Self-study problems on a minibinder for a DUF402 domain protein

The target is a DUF402 domain-containing protein from Anaerolineales bacterium: MRPRATAQSWRIKPMPAQTHALLIAGTYSSQEMQQIALGFIPVDQQDRWFLYFADGWLHVHRSWTGTCIFQLQLTPAEDGGFQTETLIVNRDPAEYRMTDDEYNVALVSYLIDHLLLNRFAELPLPGKMSDADAARHRQHVMGSKPGGSIRLNIVNGQ
The starting binder is a minibinder of 82 residues: QILDDLENMSRDELIELLREAVKYLESNGNFEFYYDDGEIITVDDVYDLAEFADEADEDSERYQAELYDFFRELLQEIYEAA

Computed backbone of the complex, before any changes:
């Protein structure tokens, strides 16, 4: 059984004040919740996510920067399972600019299925992409080789 | 231009060059790195990663290679913008 992640297991940043909250429907069995509650501690820099569960919330961080992208509320249901309620998404444009709710819900669901439950899942794409751009997106989100997906923007103060 | 030698630089040379390049950009205005999925990498993130690389674990060559490939990518973007 992998070690349980805590807020002290990896370098993190707080969720900023600018957020967007939405309700999502979903349930997890007690067996699934046992795995979700362990979170995911990166082994090395190939692992691009750090997840920990505390006080009813799954906290979802990028491992390289510590940026908090999501917080997902999981509350007890009957039969010892859990249900999803509020998903909080980072909306500080200095940290995270993805505002597509469908994409963000799909991403958090993918991370739970893939990293915490060891299930096959399809990585979501943020809109239409060429095959080359989709490959670079996958490399950025989940790790592997650098794909040349990063860009520089010089922002003039006005 | 130093871009011609990025693949041949030692890891220590890459970090020093990255720190110098980022410091130069900071002196000339605000800047950010970004991905198509909306994730932002700030200047402070770059400094933190460079410090992490200096202190990094000698046990994982894969870990080191990934981080330094990322640094080469950043440097390439900086010098292409110049």
């Amino acid at each position: 059984m992998r070690p349980r992640a805590t807020a002290q297991s990896w370098r993190i940043k707080p969720m900023p004040a600018q957020t967007h909250a939405l309700l999502i429907a979903g349930t997890y069995s007690s067996q699934e919740m046992q795995q979700i509650a362990l979170g995911f501690i990166p082994v090395d820099q190939q692992d691009r996510w750090f997840l920990y569960f505390a006080d009813g919330w799954l906290h979802v961080h990028r491992s390289w920067t510590g940026t908090c992208i999501f917080q997902l509320q999981l509350t007890p249901a009957e039969d010892g399972g859990f249900q999803t309620e509020t998903l909080i998404v980072n909306r500080d444009p200095a940290e995270y600019r993805m505002t597509d709710d469908e994409y963000n819900v799909a991403l958090v669901s993918y991370l739970i299925d893939h990293l915490l439950l060891n299930r096959f899942a399809e990585l979501p794409l943020p809109g239409k992409m060429s095959d080359a751009d989709a490959a670079r997106h996958r490399q950025h989100v989940m790790g592997s080789k650098p794909g040349g997906s990063i860009r520089l923007n010089i922002v003039n103060g006005q | 231009q130093i871009l011609d030698d990025l693949e041949n630089m030692s890891r220590d040379e890459l970090i020093e060059l990255l720190r110098e390049a980022v410091k130069y950009l900071e002196s000339n205005g605000n800047f950010e790195f970004y991905y198509d999925d909306g994730e932002i990498i700030t200047v402070d993130d770059v400094y933190d990663l460079a410090e992490f690389a200096d202190e990094a674990d000698e046990d994982s060559e894969r870990y080191q290679a990934e981080l330094y490939d990322f640094f080469r990518e950043l440097l390439q973007e900086i010098y292409e913008a110049a």

Nothing here was measured in a laboratory: the structures are computed, and each effect is called from how a structure prediction model rates the interface.

In the starting design, two parts of the binder meet the target. The first is a loop, roughly residues 30 to 41. Its backbone pairs with the target's E95, R97, R151, N153 and V155, while its side chains reach the target's R62, H140 and I150. The second is helix 4, whose side chains lie over the target's D44, Q45, Q46, R48, W64 and I150. Between them, D45 on helix 3 forms a salt bridge with the target's K13. The site therefore mixes positive charges (K13, R48, R62, R97) with greasy or aromatic surface (W64, I150, L152). In each problem, the replacements are made on the running best, which at first is the starting design.

Problem: The binder's Y35 sits in the loop, against the target's H140, S149 and I150. Can I order Y35F without worrying about losing binding?

Solution: No, binding is predicted to drop, and the starting design remains the running best. The replacement removes only a hydroxyl and keeps the ring. The model finds no confident placement for F35, so its new contacts cannot be read. The old contacts are all packing, which a phenylalanine might be expected to keep, so they do not explain the loss.

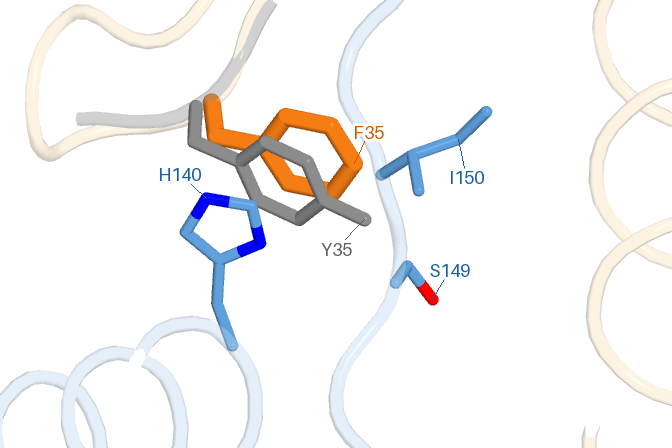
Close-up of Y35F with the target's H140, S149 and I150; the old side chain is gray, the new one orange and the target's residues blue. In every panel, a dashed line is a polar contact in that particular model; the text follows the consensus of the predictions, so the two can differ.

Problem: Four replacements fall on helix 4: Y63E, E66Q, F70A and L74I. Does this variant make the binder–target association less stable?

Solution: Yes, the association is predicted to become less stable, and the running best is unchanged. Before, Y63 packs on the target's D44 and Q45, E66 hydrogen-bonds to Q46 and forms a salt bridge with R48, F70 packs on W64 and I150, and L74 packs on I150. The new interface is not confidently placed. A likely contributor is charge, since E63 would put an acid near D44 while Q66 gives up the charge facing R48. The four changes cannot be separated.

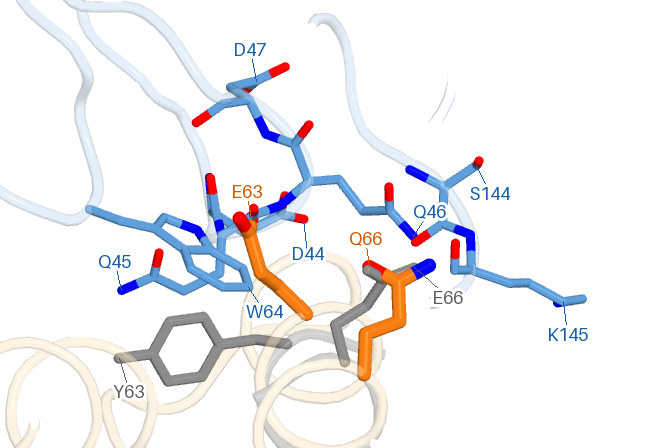
Close-up of E66Q and Y63E, laid onto the earlier design's pose, with the target's D44, Q45, Q46, D47, W64, S144 and K145.

Problem: Three replacements are in the loop, E32M, F33I and Y35H, and one is near the end of helix 4, E77D. Hypothetically, would this variant make the binder worse at binding the target or better?

Solution: Worse, by prediction, so nothing is carried forward. E32 forms a salt bridge with the target's R97 and a hydrogen bond to N153. F33 packs on I150 and L152, Y35 on H140, S149 and I150, and E77 on I150. No reliable contacts can be read for the replacements. Methionine has no charge to offer R97, which may be part of the cost, but the group does not show which change matters most.

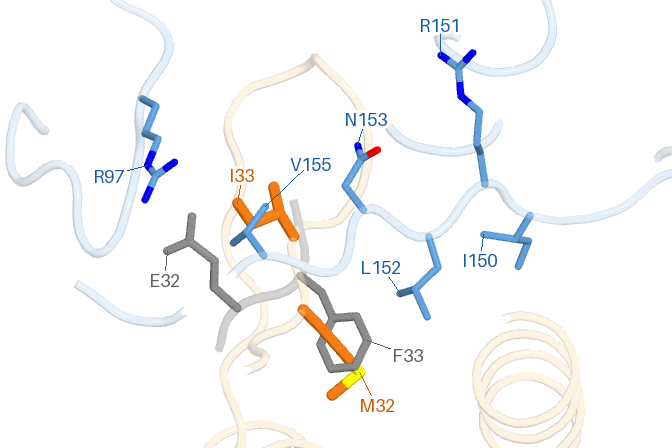
Close-up of E32M and F33I with the target's R97, I150, R151, L152, N153 and V155.

Problem: The binder's G38 is a loop residue whose backbone hydrogen-bonds with the backbone of the target's R97. Predict the outcome of G38N on complex formation with the target.

Solution: Complex formation is predicted to be disfavoured, and the running best stays as it was. Glycine contributes only backbone here. Asparagine adds a side chain at a point of close backbone contact, and a plausible inference is that there is little room for it. The model does not place N38 confidently, so this remains a guess.

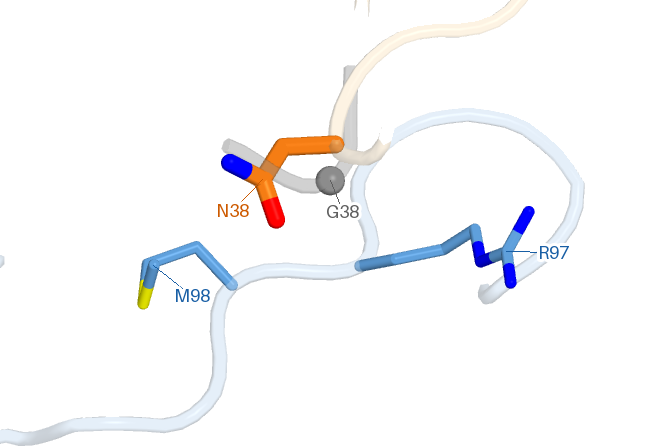
Close-up of G38N with the target's R97 and M98.

Problem: One loop replacement, Y35F, is combined with three on helix 4: R62L, E66M and F70M. Classify the effect of this variant on interface affinity: enhancing, neutral or detrimental?

Solution: Enhancing, by prediction. All four replacements are carried forward in a new running best. The binder's R62 loses its salt bridge with the target's D44, and E66 loses its salt bridge with R48. In exchange, L62 packs on W10, P42, V43, D44 and Q45, while M66 packs on W10, P42, Q45 and S63. M70 keeps W64 but not I150, and F35 packs on W64, H140 and I150. The likely reason is that nonpolar side chains suit the surface around W10, P42 and V43. No single replacement can take the credit, and Y35F alone was predicted to hurt the starting design.

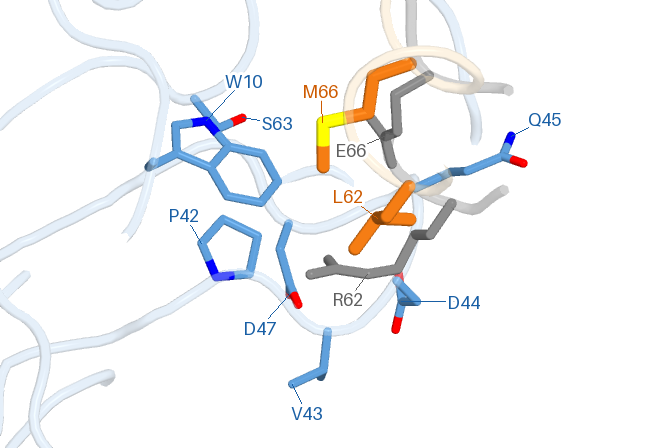
Close-up of E66M and R62L, with the old binder laid onto the new pose, and the target's W10, P42, V43, D44, Q45, D47 and S63.

Problem: The next variant combines R11M on helix 2, E32A in the loop, and Y63G and M70V on helix 4. Does it do anything to binding at all?

Solution: Yes, it is predicted to weaken it, so the running best holds. The binder's R11 touches nothing steadily on the target, before or after. A32 loses the salt bridge with the target's R97 and only grazes N153. Y63 had packed on W10, R11 and W64 and hydrogen-bonded to the backbone of W64; G63 does none of this. V70 still packs on W64. The lost charge pair and lost aromatic ring are reasonable suspects, though they are not tested apart.

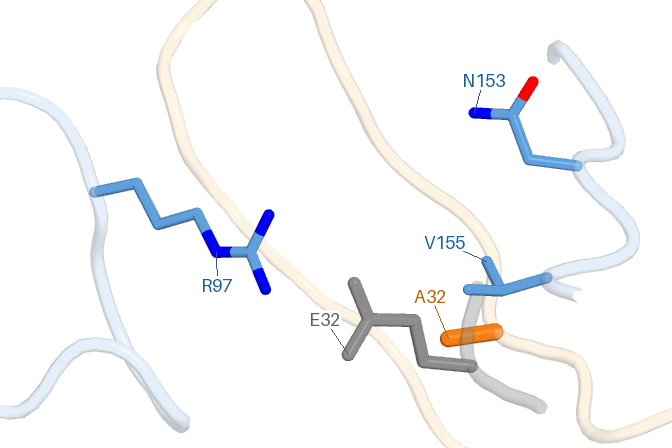
Close-up of E32A with the target's R97, N153 and V155.

Problem: The binder's D36 is a loop residue at the edge of the interface, in marginal contact with the target's H137 and R151. Can I order D36P without worrying about losing binding?

Solution: Yes, binding is predicted to hold steady. With no gain, the replacement is not carried forward, and D36 stays in the running best. P36 is just as marginal, brushing the target's P126, H137 and S149. One weak set of contacts replaces another, which fits the lack of change.

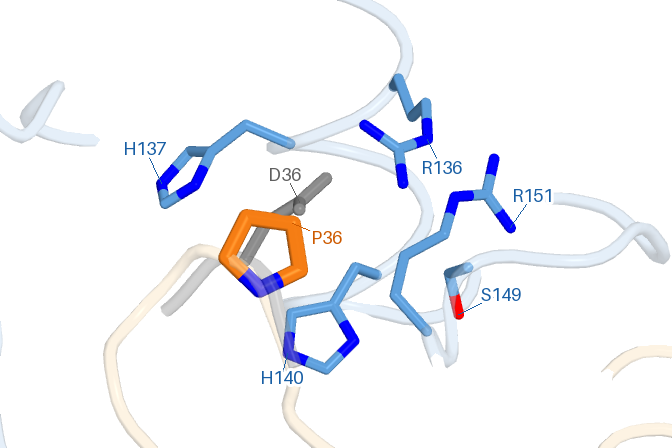
Close-up of D36P with the target's R136, H137, H140, S149 and R151.

Problem: D37Q in the loop is joined by Y63L, D69Q and M70F on helix 4. Does this variant make the binder–target association less stable?

Solution: Yes, much less stable, according to the prediction, and the running best does not change. D37 had formed a salt bridge with the target's R62 and packed on V141. Y63 had covered W10, R11 and W64, D69 had hydrogen-bonded to Q45, and M70 had packed on W64. The new arrangement is too uncertain to read. Glutamine is neutral and cannot replace the charge pairing with R62, which probably contributes, but the four effects are tangled together.

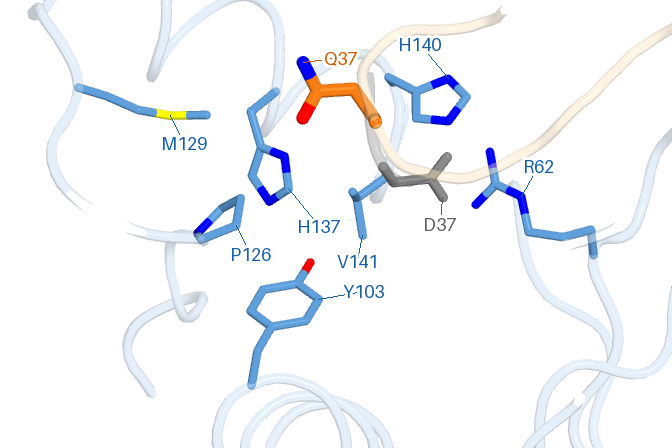
Close-up of D37Q with the target's R62, Y103, P126, M129, H137, H140 and V141.

Problem: The binder's E39, in the loop, packs on the target's R62, forms a salt bridge with it and hydrogen-bonds to T65. Hypothetically, would E39R make this binder worse at binding the target or better?

Solution: Worse, and by a large margin in the prediction, so E39 is kept. This is a single replacement, so the effect belongs to this position. The simplest inference is charge: an acid that pairs with the target's R62 becomes a base that would repel it. The model does not settle on a confident placement for R39.

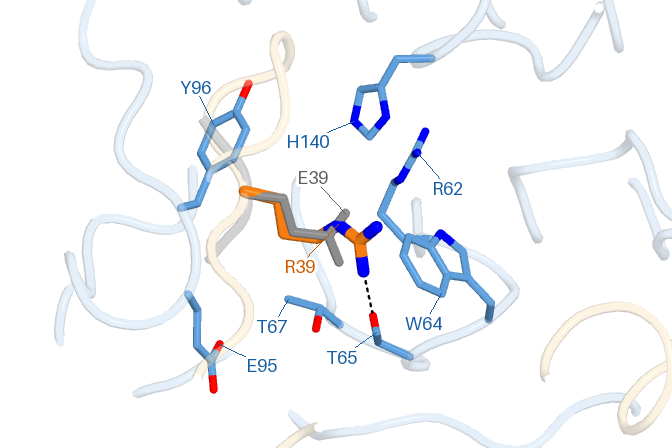
Close-up of E39R with the target's R62, W64, T65, T67, E95, Y96 and H140.

Problem: Four replacements are spread along helix 4: A65L, E73Y, L74K and E77Y. Predict the outcome of this variant on complex formation with the target.

Solution: Complex formation is predicted to be strongly disfavoured, and none of the four is kept. Before, A65 packs on the target's Q45, E73 packs on I150, and L74 only skims I150. E77 packs on R151 and L152 and hydrogen-bonds to the backbone of L152. No trustworthy contacts emerge afterwards. Three of the new side chains are much bulkier than the old ones or aromatic, so crowding along the helix is a fair inference, without singling out any position.

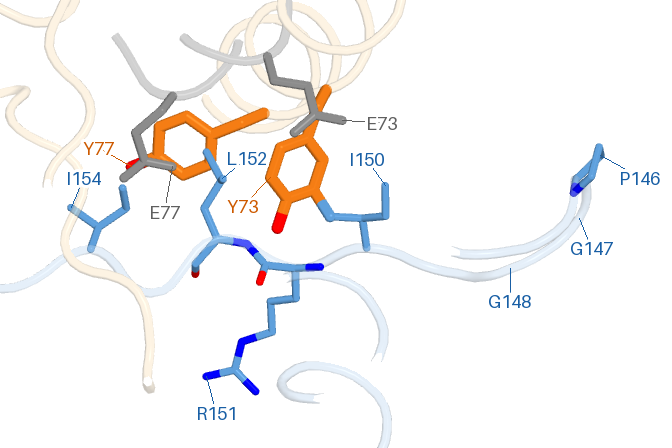
Close-up of E73Y and E77Y with the target's P146, G147, G148, I150, R151, L152 and I154.

Problem: F35N and I41L in the loop are combined with D45Y on helix 3 and Y63D on helix 4. Classify the effect of this variant on interface affinity: enhancing, neutral or detrimental?

Solution: Detrimental, and heavily so in the prediction; the running best stands. F35 had packed on the target's W64, H140 and I150, and I41 on W64 and T65. D45 had formed a salt bridge with K13, and Y63 had packed on W10, R11 and W64. The model offers no confident new pose. Tyrosine has no negative charge for K13, which is one likely loss among several that cannot be ranked.

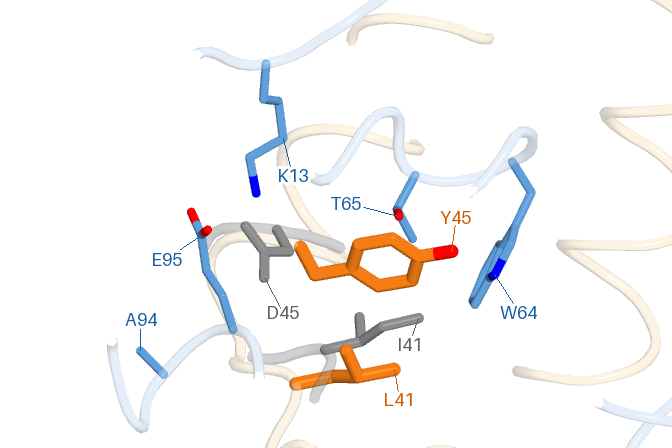
Close-up of D45Y and I41L, laid onto the earlier design's pose, with the target's K13, W64, T65, A94 and E95.

Problem: The binder's A65 lies on helix 4, packed on the target's Q45. Does A65G do anything to binding at all?

Solution: Yes, it is predicted to strengthen it, and G65 joins the running best. G65 itself barely meets the target's Q45, so the gain does not come from its own contacts. Instead, the whole pose shifts. D69 now forms a salt bridge with the target's R48, and E73 packs on W64 and hydrogen-bonds to H140. Some contacts go, including F33 with L152 and Y34 with N153. Perhaps the smaller residue lets the helix settle differently against the target.

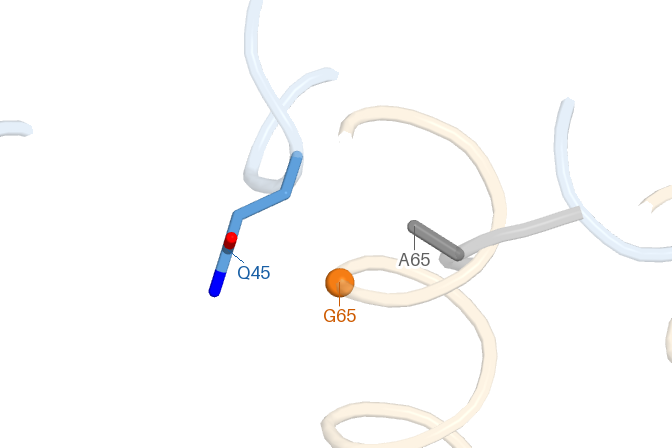
Close-up of A65G with the target's Q45.

Problem: F35R and D37E in the loop are combined with D69L and E77D on helix 4. Can I order this variant without worrying about losing binding?

Solution: No, binding is predicted to drop, so the running best is retained. R35 loses the packing that F35 had on the target's H140. E37 keeps the salt bridge with R62 and adds contacts with H140, so that position looks sound. L69 still packs on Q45 and Q46 but loses its hydrogen bonds to them and its salt bridge with R48. D77 merely grazes H140. Losing D69's polar and charged contacts is a plausible part of the cost, though F35R may matter as much.

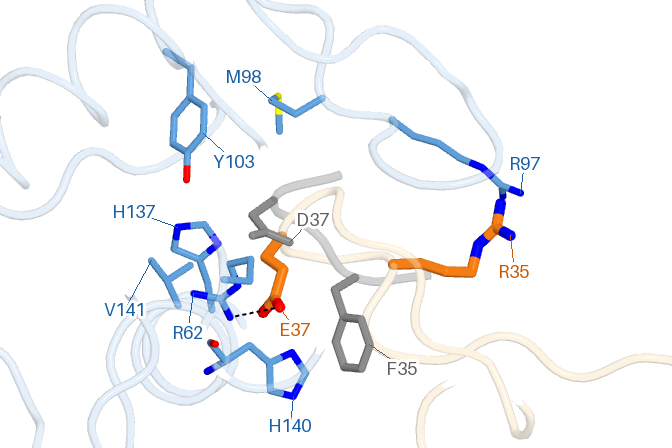
Close-up of D37E and F35R with the target's R62, R97, M98, Y103, H137, H140 and V141.

Problem: Three loop replacements, Y34V, D36L and I41V, come with F71L on helix 4. Does this variant make the binder–target association less stable?

Solution: No, the association is predicted to become more stable, and all four replacements enter the running best. The clearest new contact is L36, which packs on the target's M129, D133, R136 and H137, where D36 had touched only M129. V34 just brushes R97, V41 keeps T65 but loses W64, and residue 71 has no steady target contact either way. A nonpolar side chain should suit M129 better than an acid does, but the gain belongs to the group.

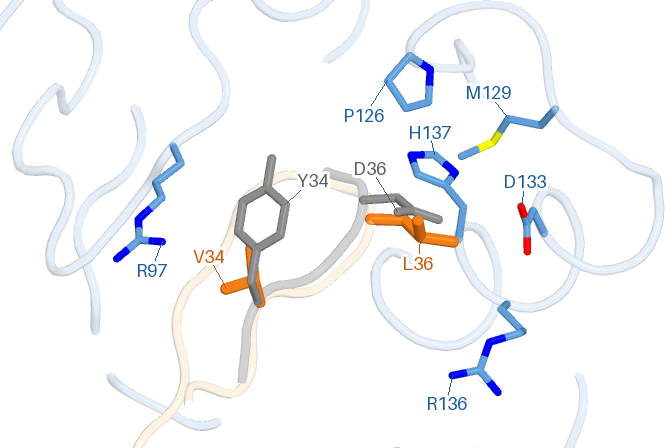
Close-up of D36L and Y34V with the target's R97, P126, M129, D133, R136 and H137.

Problem: Helix 4 takes four replacements: Y63F, M70N, E73I and E77S. Hypothetically, would this variant make the binder worse at binding the target or better?

Solution: Far worse, by prediction, and nothing is carried forward. E73 had formed a salt bridge with the target's R48, packed on W64 and Q139, and hydrogen-bonded to Q139 and H140. E77 had formed a salt bridge with R136, M70 had packed on W64, and Y63 on W10. No new contacts can be assigned with confidence. Isoleucine and serine cannot supply the two lost charges, a likely factor in a result that four changes share.

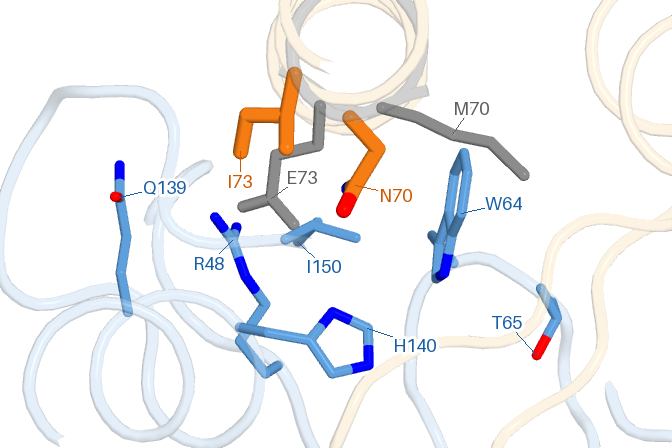
Close-up of E73I and M70N with the target's R48, W64, T65, Q139, H140 and I150.

Problem: The binder's L6 is on helix 1, away from the interface. Predict the outcome of L6V on complex formation with the target.

Solution: Complex formation is predicted to be disfavoured, and L6 stays. Neither leucine nor valine has a steady contact with the target, so the interface does not explain the drop. An effect on the binder's own packing is possible, but nothing here shows it.

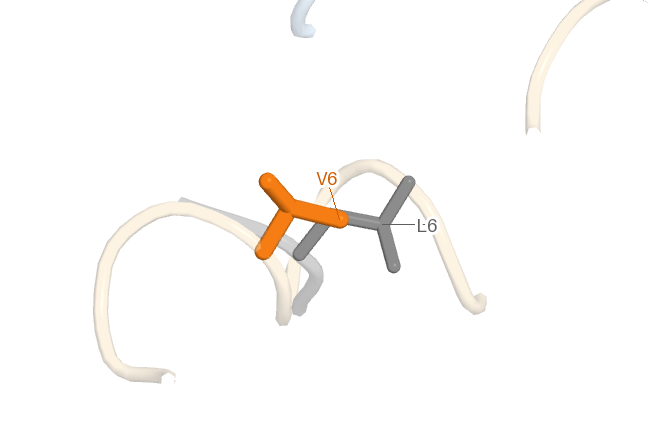
Close-up of L6V; no target residue is close enough to be drawn.

Problem: F35Y and E39Q in the loop are paired with Y63H and E73H on helix 4. Classify the effect of this variant on interface affinity: enhancing, neutral or detrimental?

Solution: Detrimental, with a large predicted loss, so the running best is untouched. Y35 still packs on the target's H140, and H63 still packs on W10. Q39 keeps a hydrogen bond to R62 but loses the salt bridge and its bonds to T65 and H140. H73 keeps only W64. The pose also shifts, and E77 loses its salt bridge with R136. The missing negative charges at 39 and 73 are the likeliest culprits, though they are not separated.

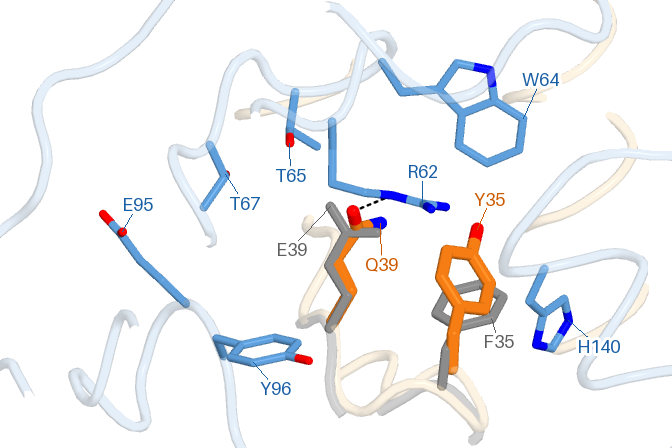
Close-up of E39Q and F35Y with the target's R62, W64, T65, T67, E95, Y96 and H140.

Problem: I40R and V41N in the loop are combined with L62I and M66I on helix 4. Does this variant do anything to binding at all?

Solution: Yes, it is predicted to weaken it greatly, and the running best survives. R40 keeps the backbone pairing with the target's E95 and gains a hydrogen bond to the backbone of A94, but its positive charge lies close to that of R97. N41 barely reaches T65. I62 loses Q45, and I66 swaps P42 for W64. Elsewhere, D37 loses its salt bridge with R62. Repulsion between R40 and R97 is a reasonable inference, but not an isolated one.

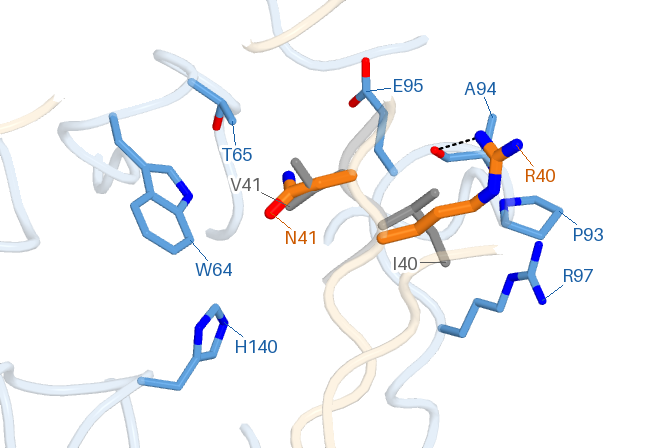
Close-up of I40R and V41N with the target's W64, T65, P93, A94, E95, R97 and H140.

Problem: The binder's L36, in the loop, packs on the target's M129, D133, R136 and H137. Can I order L36P without worrying about losing binding?

Solution: No, binding is predicted to drop, and L36 is kept. P36 packs only on M129. E73 also loses its salt bridge with the target's R48 and gains packing on H140. Proline's smaller side chain probably covers less of this patch, and since nothing else was replaced, the result supports leucine here directly.

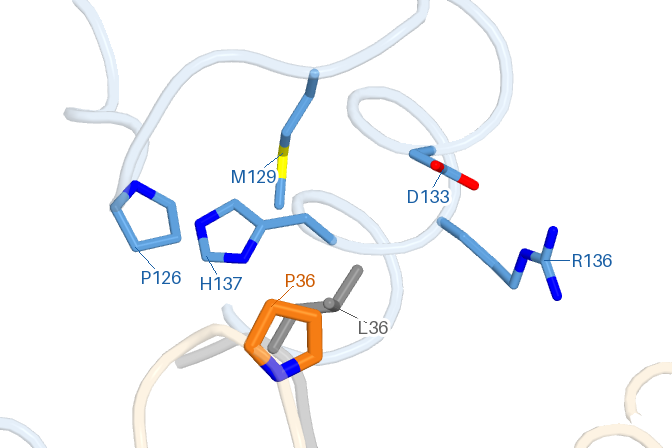
Close-up of L36P with the target's P126, M129, D133, R136 and H137.

The overall best is the design that added Y34V, D36L, I41V and F71L to the earlier Y35F, R62L, E66M, F70M and A65G. It is predicted to be far better than the starting design.

The final binder: QILDDLENMSRDELIELLREAVKYLESNGNFEFVFLDGEIVTVDDVYDLAEFADEADEDSELYQGMLYDMLRELLQEIYEAA

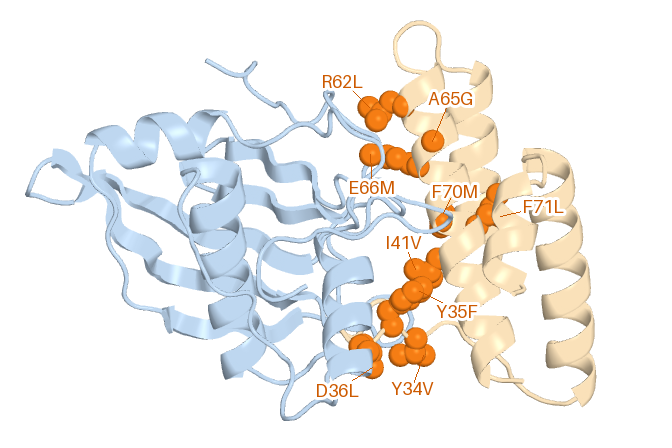
The whole final complex, with the target pale blue, the binder pale orange and the side chains that differ from the start shown as orange spheres.

What does this target want from a binder? The predictions favor acids opposite its positive charges. The best supported is E39 facing R62, where arginine alone is costly. D37 also pairs with R62, D45 with K13, E32 with R97, E73 with R48, and E77 and E80 with R136. Most evidence for these comes from grouped replacements, and E80 was never varied.

On helix 4, the predictions favor nonpolar side chains at 62 and 66, over W10, P42 and V43, and methionine at 70 against W64. Position 63 seems to want its tyrosine, since every variant that changed it fell, though always alongside other changes. Position 65 favors glycine. In the loop, leucine suits 36, glycine suits 38, and a nonpolar residue suits 40. An aromatic ring at 35 looks useful, but the choice between tyrosine and phenylalanine depends on the surroundings.

Things to avoid are positive charge near R62 or R97, neutral stand-ins for the acids, and a side chain at 38. Contacts are not the whole story either: L6 touches nothing on the target, yet the predictions favor leaving it alone.